A histidine sits in a helical stretch of the DUF7344 domain-containing protein from Haladaptatus, with two more histidines and a cysteine close by. A 72-residue minibinder is modelled against this site. Every structure and outcome here is computed, and none has been measured.

Target: MFEILAEPRRRFVLSHLHERSKPIAIADLIREISADQHELAKNEVPEGMLKQETITFHHCHLPKLEGANLVTINADRNTVMATETLQSIEQFLAIAAEIEQ

Starting binder: SKIEAAARELAKRFLETGEILPSKALRREVVEILKENGIVDEDADADDEDNEELNAILDEFMDEFEKALESL

Backbone model:
């Protein structure tokens, strides 16, 4: 749990997914996080940056989140959504964000 | 270390190709790399997700892999 929450990018993913009631396309999520991380509009994320972020997300971030049962991945639709486990730890995510400010 | 060097080479390959592998396929490829480097037994079963020793080695590899992806 602490290793997963140590990475700010994974915390942003969890916060984005916690606020949603429906699955989001993995490509859209990656673009949203990339835009947020670099203070860009979603349509301004350079393709090279998106390529690097896509590689890291698919190979590192998403597997760690799925392995901790925080997200569910639908491979047929290429979507991801929050699990009940993530909803249960919402209070801890809010506290972690406060400490970092 | 052998793990750090192998992880960096794999990261370079993904950054150059743009390839995306499903997690199970990546795990199999990483285990083959670990076998080639003598880090795990040639008989190691990549599909044995309950093997704690293998999983610890894979965790170390994946940590180095992620670090390399972000620094290259």
């Amino acid at each position: 749990m602490f290793e997963i929450l140590a990475e700010p990018r994974r915390r942003f993913v969890l916060s984005h997914l916690h606020e949603r009631s429906k699955p989001i396309a993995i490509a859209d999520l990656i673009r949203e996080i990339s835009a947020d991380q670099h203070e860009l509009a979603k349509n301004e994320v350079p393709e090279g940056m998106l390529k690097q972020e896509t590689i890291t997300f698919h190979h590192c971030h998403l597997p760690k989140l799925e392995g901790a049962n925080l997200v569910t991945i639908n491979a047929d639709r290429n979507t991801v959504m929050a699990t009940e486990t993530l909803q249960s730890i919402e209070q801890f995510l809010a506290i972690a964000a406060e400490i970092e400010q | 270390s052998k793990i750090e060097a192998a992880a960096r080479e794999l990261a370079k390959r993904f950054l150059e190709t743009g390839e995306i592998l499903p997690s199970k396929a990546l795990r199999r490829e990483v285990v083959e790399i670990l076998k080639e480097n003598g880090i795990v037994d040639e008989d190691a079963d990549a599909d044995d997700e309950d093997n704690e020793e293998l999983n610890a080695i894979l965790d170390e590899f994946m940590d180095e892999f992620e670090k390399a992806l972000e620094s290259l």

That histidine is the target's H59. Replacements are always in the binder, and each design is built on, and compared with, the best design so far.

## Design 1

L21F changes a loop residue whose backbone hydrogen-bonds to target H59, and E70N removes a negative charge near target E7. The design scores level with the start, which stays. F21 keeps the backbone bond, which needs no particular side chain, and N70 hydrogen-bonds to target R9.

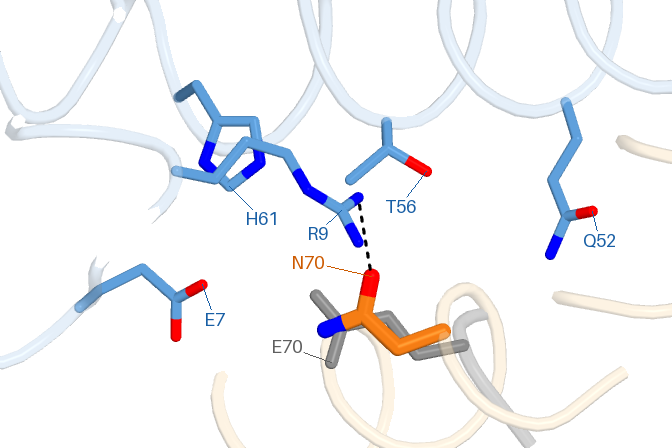
E70N near target E7 and R9, with the old side chain gray, the new one orange and target residues blue. Throughout, dashed lines are the polar contacts of just the one model drawn; the text follows the consensus of the predictions, so the two can differ.

## Design 2

F14Y, I20S, E66I and E70T come together. F14 rests on target H59, I20 covers target T54, I55 and H58, and E66 forms salt bridges with target R10 and K64. The design scores far below the start. No reliable complex emerges, perhaps because both nonpolar contact and charge pairing are removed.

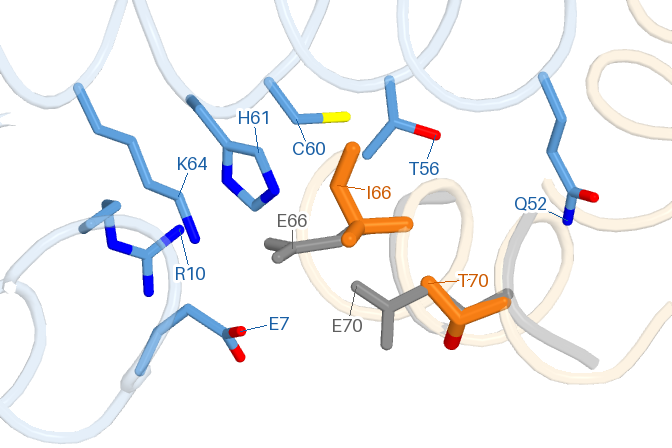
E66I and E70T on the earlier pose, near target E7, R10 and K64.

## Design 3

E19L, I20H and L69N replace a residue grazing target H59, the loop isoleucine, and a leucine lying against target I55. They are predicted to diminish binding greatly. The binder's placement becomes uncertain, plausibly because two greasy contacts turn polar.

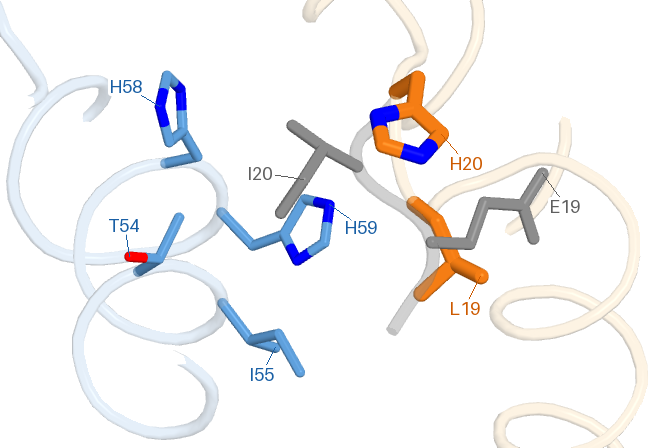
I20H and E19L on the earlier pose, beside target T54, I55, H58 and H59.

## Design 4

G18K and P22A alter a loop glycine that brushes target K51 and I55 and a proline with no lasting contact, while E70K reverses the charge near target E7. The set is expected to hurt badly and yields no dependable pose. Glycine and proline may shape the loop.

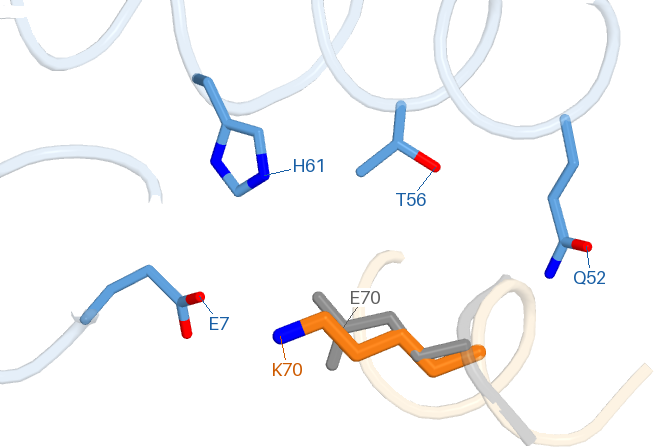
E70K on the earlier pose, near target E7 and Q52.

## Design 5

L15V shortens a side chain resting on target Q52, and I20A trims the one covering target T54, I55 and H58. This scores far below the start, with no convincing placement. Alanine probably leaves that patch uncovered.

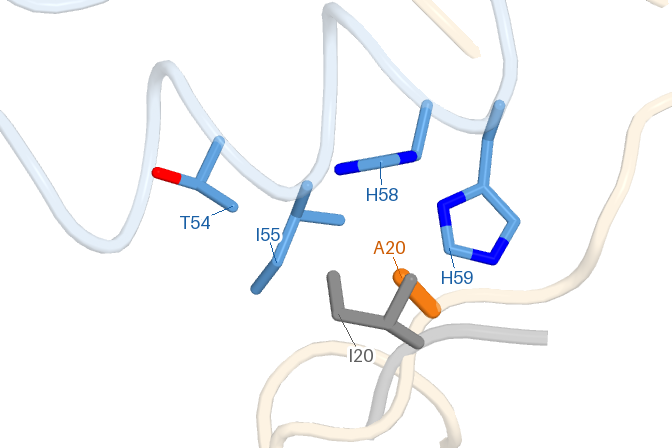
I20A beside target T54, I55, H58 and H59.

## Design 6

F14Y, E16W, I20E and E66R change the ring on target H59, a glutamate skimming target K51, the loop isoleucine, and the partner of target R10 and K64. Predicted binding diminishes sharply. The pose is unresolved, but arginine would face positive charges and glutamate would be a poor substitute for isoleucine's packing.

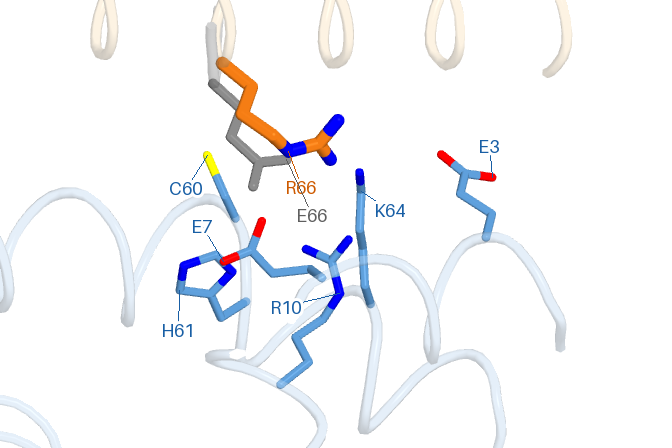
E66R on the earlier pose, near target E7, R10 and K64.

## Design 7

G18P replaces the loop glycine near target K51, and L69Y enlarges the leucine against target I55. The pair is expected to hurt greatly, so the start remains the best design so far. No trustworthy complex forms; proline may distort the loop, or tyrosine may fit poorly.

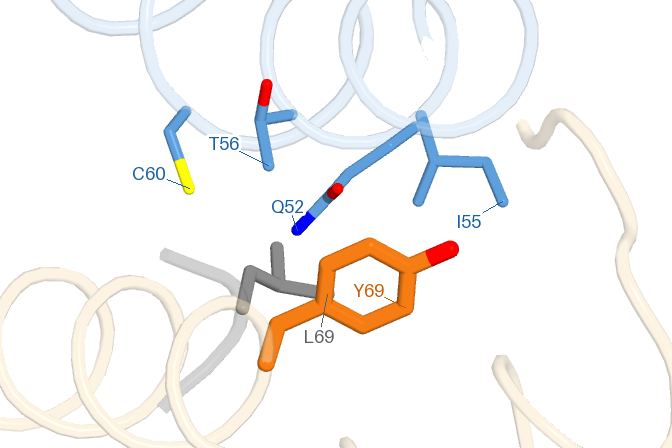
L69Y near target Q52, I55, T56 and C60.

## Design 8

S23L enlarges a serine that scarcely reaches target P63. E66Q neutralizes a glutamate that pairs with target R10 and K64 but also sits near target E7. The design scores above the start, and both replacements carry forward. L23 now packs against P63, while Q66 hydrogen-bonds to E7 and keeps its contact with target C60. Added packing, relieved repulsion or both may outweigh the lost salt bridges.

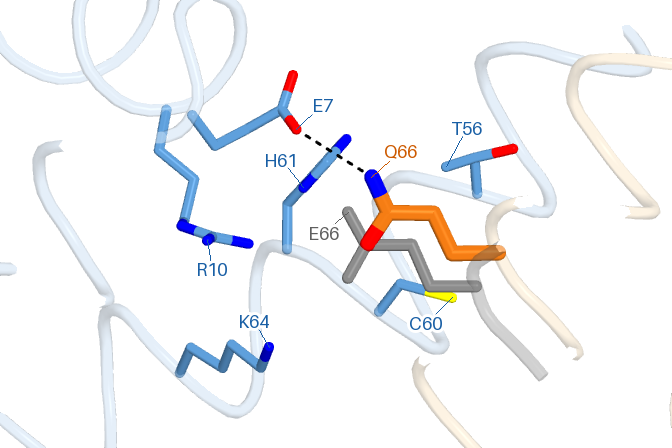
E66Q among target E7, R10, C60 and K64.

## Design 9

L21V changes the residue backbone-bonded to target H59, D63S removes an aspartate between target E3 and K64, and E70D shortens the acid near target E7. Predicted binding is essentially unchanged, and design 8 stays. D70 gains a salt bridge with target R9 while S63 loses touch with the target, so the effects may cancel.

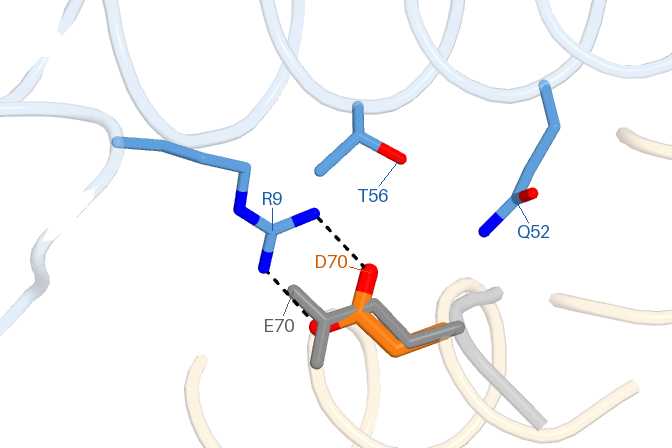
E70D near target R9, Q52 and T56.

## Design 10

E16G replaces a helix residue whose backbone now bonds to target K51, and L26I reshapes a side chain resting on target H59. The result scores far below design 8, without a credible pose. Glycine can destabilize a helix, and isoleucine's earlier branching may spoil the fit.

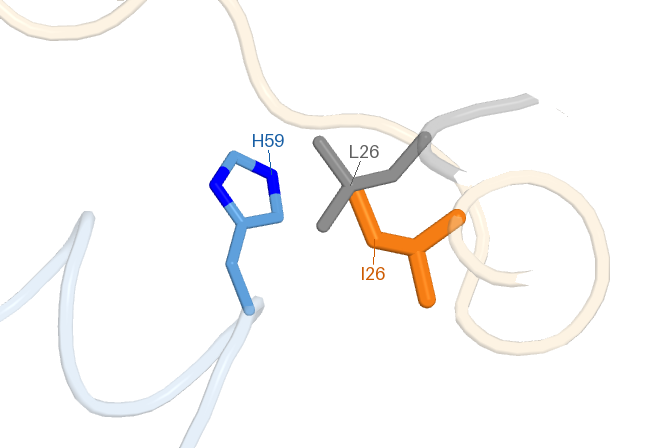
L26I beside target H59.

## Design 11

I20Q, L21T and L26T put polar groups in place of three nonpolar residues that meet the target between T54 and H59. They are expected to hurt severely. The binder finds no settled position, probably for want of hydrophobic contact.

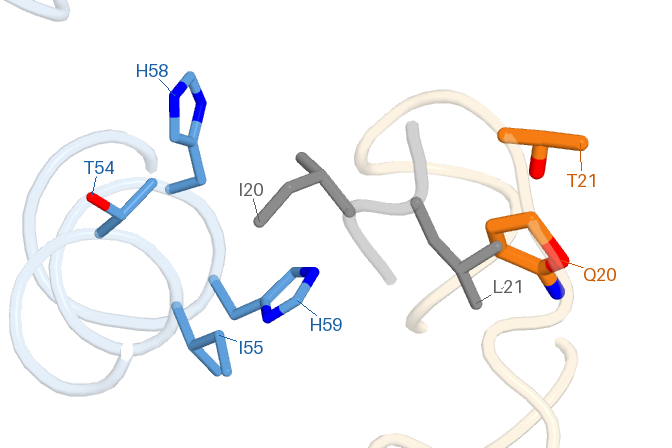
I20Q and L21T on the earlier pose, beside target T54, I55, H58 and H59.

## Design 12

L21V and E70D, near target H59 and E7, return with L34M, which has no regular target contact, and F65L, which shrinks a ring touching target H59 and C60. The combination is predicted to boost binding greatly and becomes the best design so far. L65 keeps C60, D70 pairs with target R9, and L23 also reaches target E66. The differences from design 9 (L34M, F65L or keeping D63) likely matter, though the contacts do not say which.

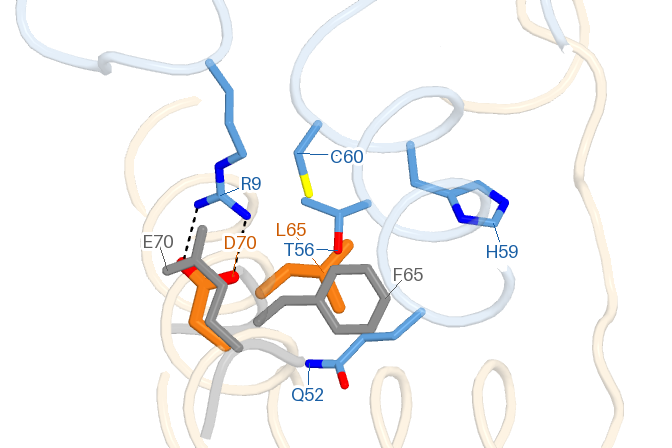
E70D and F65L near target R9, H59 and C60.

## Design 13

L15V shortens the leucine on target Q52, I33F changes a residue without steady target contact, and D63N neutralizes the aspartate between target E3 and K64. The design scores above design 12, and all three are kept. N63 hydrogen-bonds to both charged neighbours, plausibly easing repulsion from E3, and L26 gains target P63. L15V's presence here suggests that I20A was the trouble in design 5.

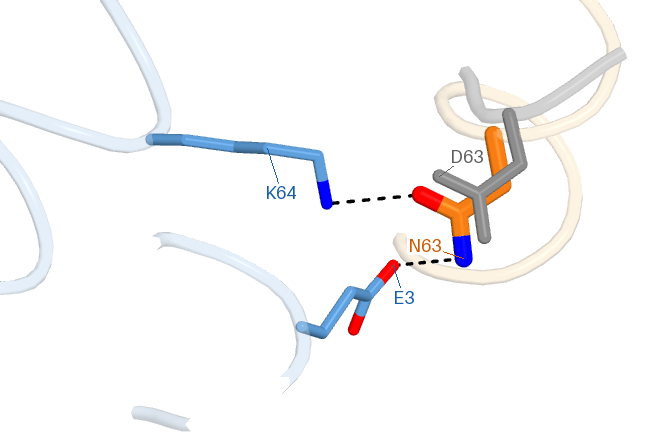
D63N between target E3 and K64.

## Design 14

N63L, L69Y and D70N replace the partner of target E3 and K64, the leucine on target I55 and T56, and the acid paired with target R9. The design scores far below design 13. Y69 adds contacts with target C60 and H59, but L63 loses both hydrogen bonds and N70 holds R9 by a hydrogen bond alone. The polar losses may dominate, or tyrosine may crowd the interface.

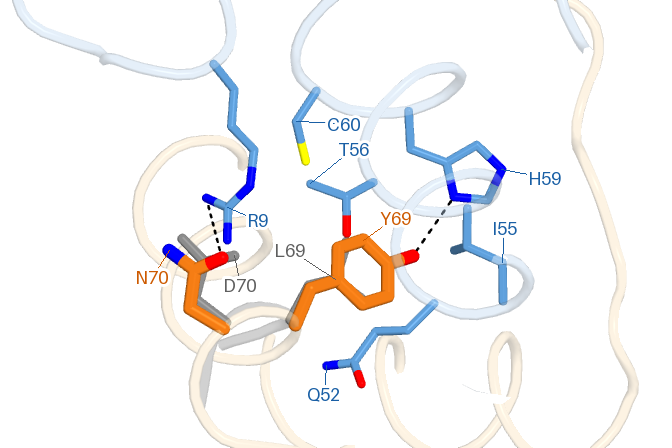
L69Y and D70N near target R9, I55, H59 and C60.

## Design 15

F14Y, V15I, N63F and L65F enlarge residues at target H59, Q52, E3 and C60, respectively. They are predicted to diminish binding markedly. Y14 keeps H59 and F65 regains it, but F63 makes no lasting contact and Q66 loses its bond to target R10. Extra bulk apparently cannot make up for those hydrogen bonds.

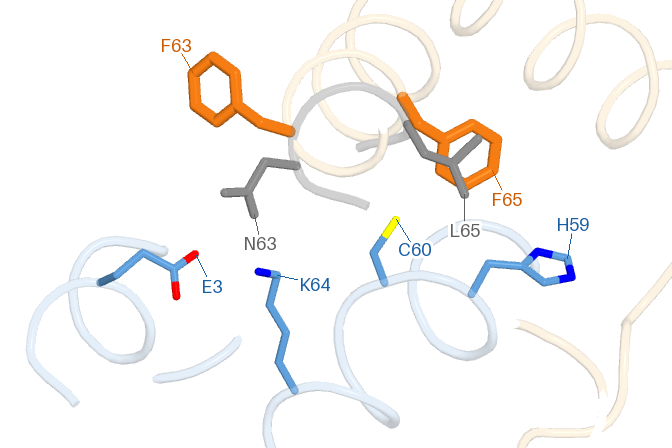
L65F and N63F near target E3, H59, C60 and K64.

## Design 16

V21L, N63D, Q66E and D70E restore starting residues at contacts with target H59, E3, E7 and R9, respectively. This is expected to hurt, and it is not kept. Salt bridges to target R10 and K64 return, but acids again face E3 and E7, and E70 misses R9. Neutral amides seem better suited to these mixed charges.

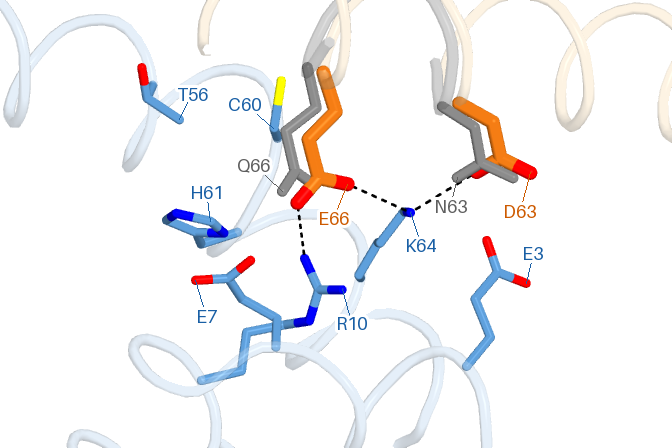
Q66E and N63D among target E3, E7, R10 and K64.

## What the predictions favor

Design 13 is the overall best, scoring far above the start with a confidently modelled interface.

Final binder: SKIEAAARELAKRFVETGEIVPLKALRREVVEFMKENGIVDEDADADDEDNEELNAILDEFMNELQKALDSL

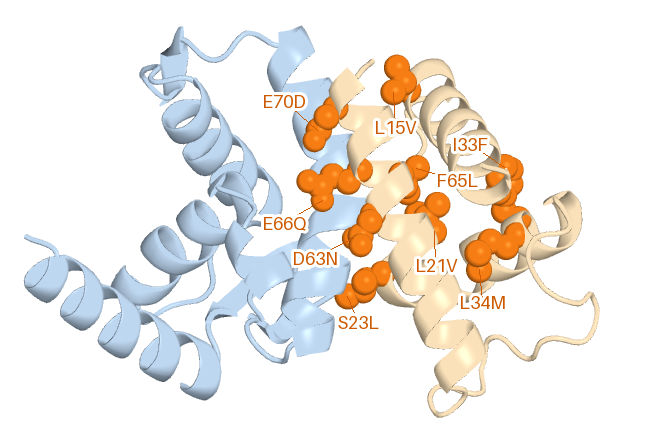
The final complex, with the target pale blue, the binder pale orange and changed side chains as orange spheres.

The predictions favor nonpolar cover on the target's helical face: binder I20 on T54, I55 and H58; F14, V21 and L26 around H59; L23 on P63; L65 on C60; and L69 on I55 and T56. The backbones of V21 and L69 add hydrogen bonds to target H59 and Q52. At the charged edge they favor amides, with N63 between target E3 and K64 and Q66 between target E7 and R10, plus the short acid D70 reaching target R9.

They argue against small or polar residues at binder position 20, greasy ones at 63, tyrosine at 14 or 69, and replacing G18. Every design changed several residues at once, so each of these preferences is an inference from combinations.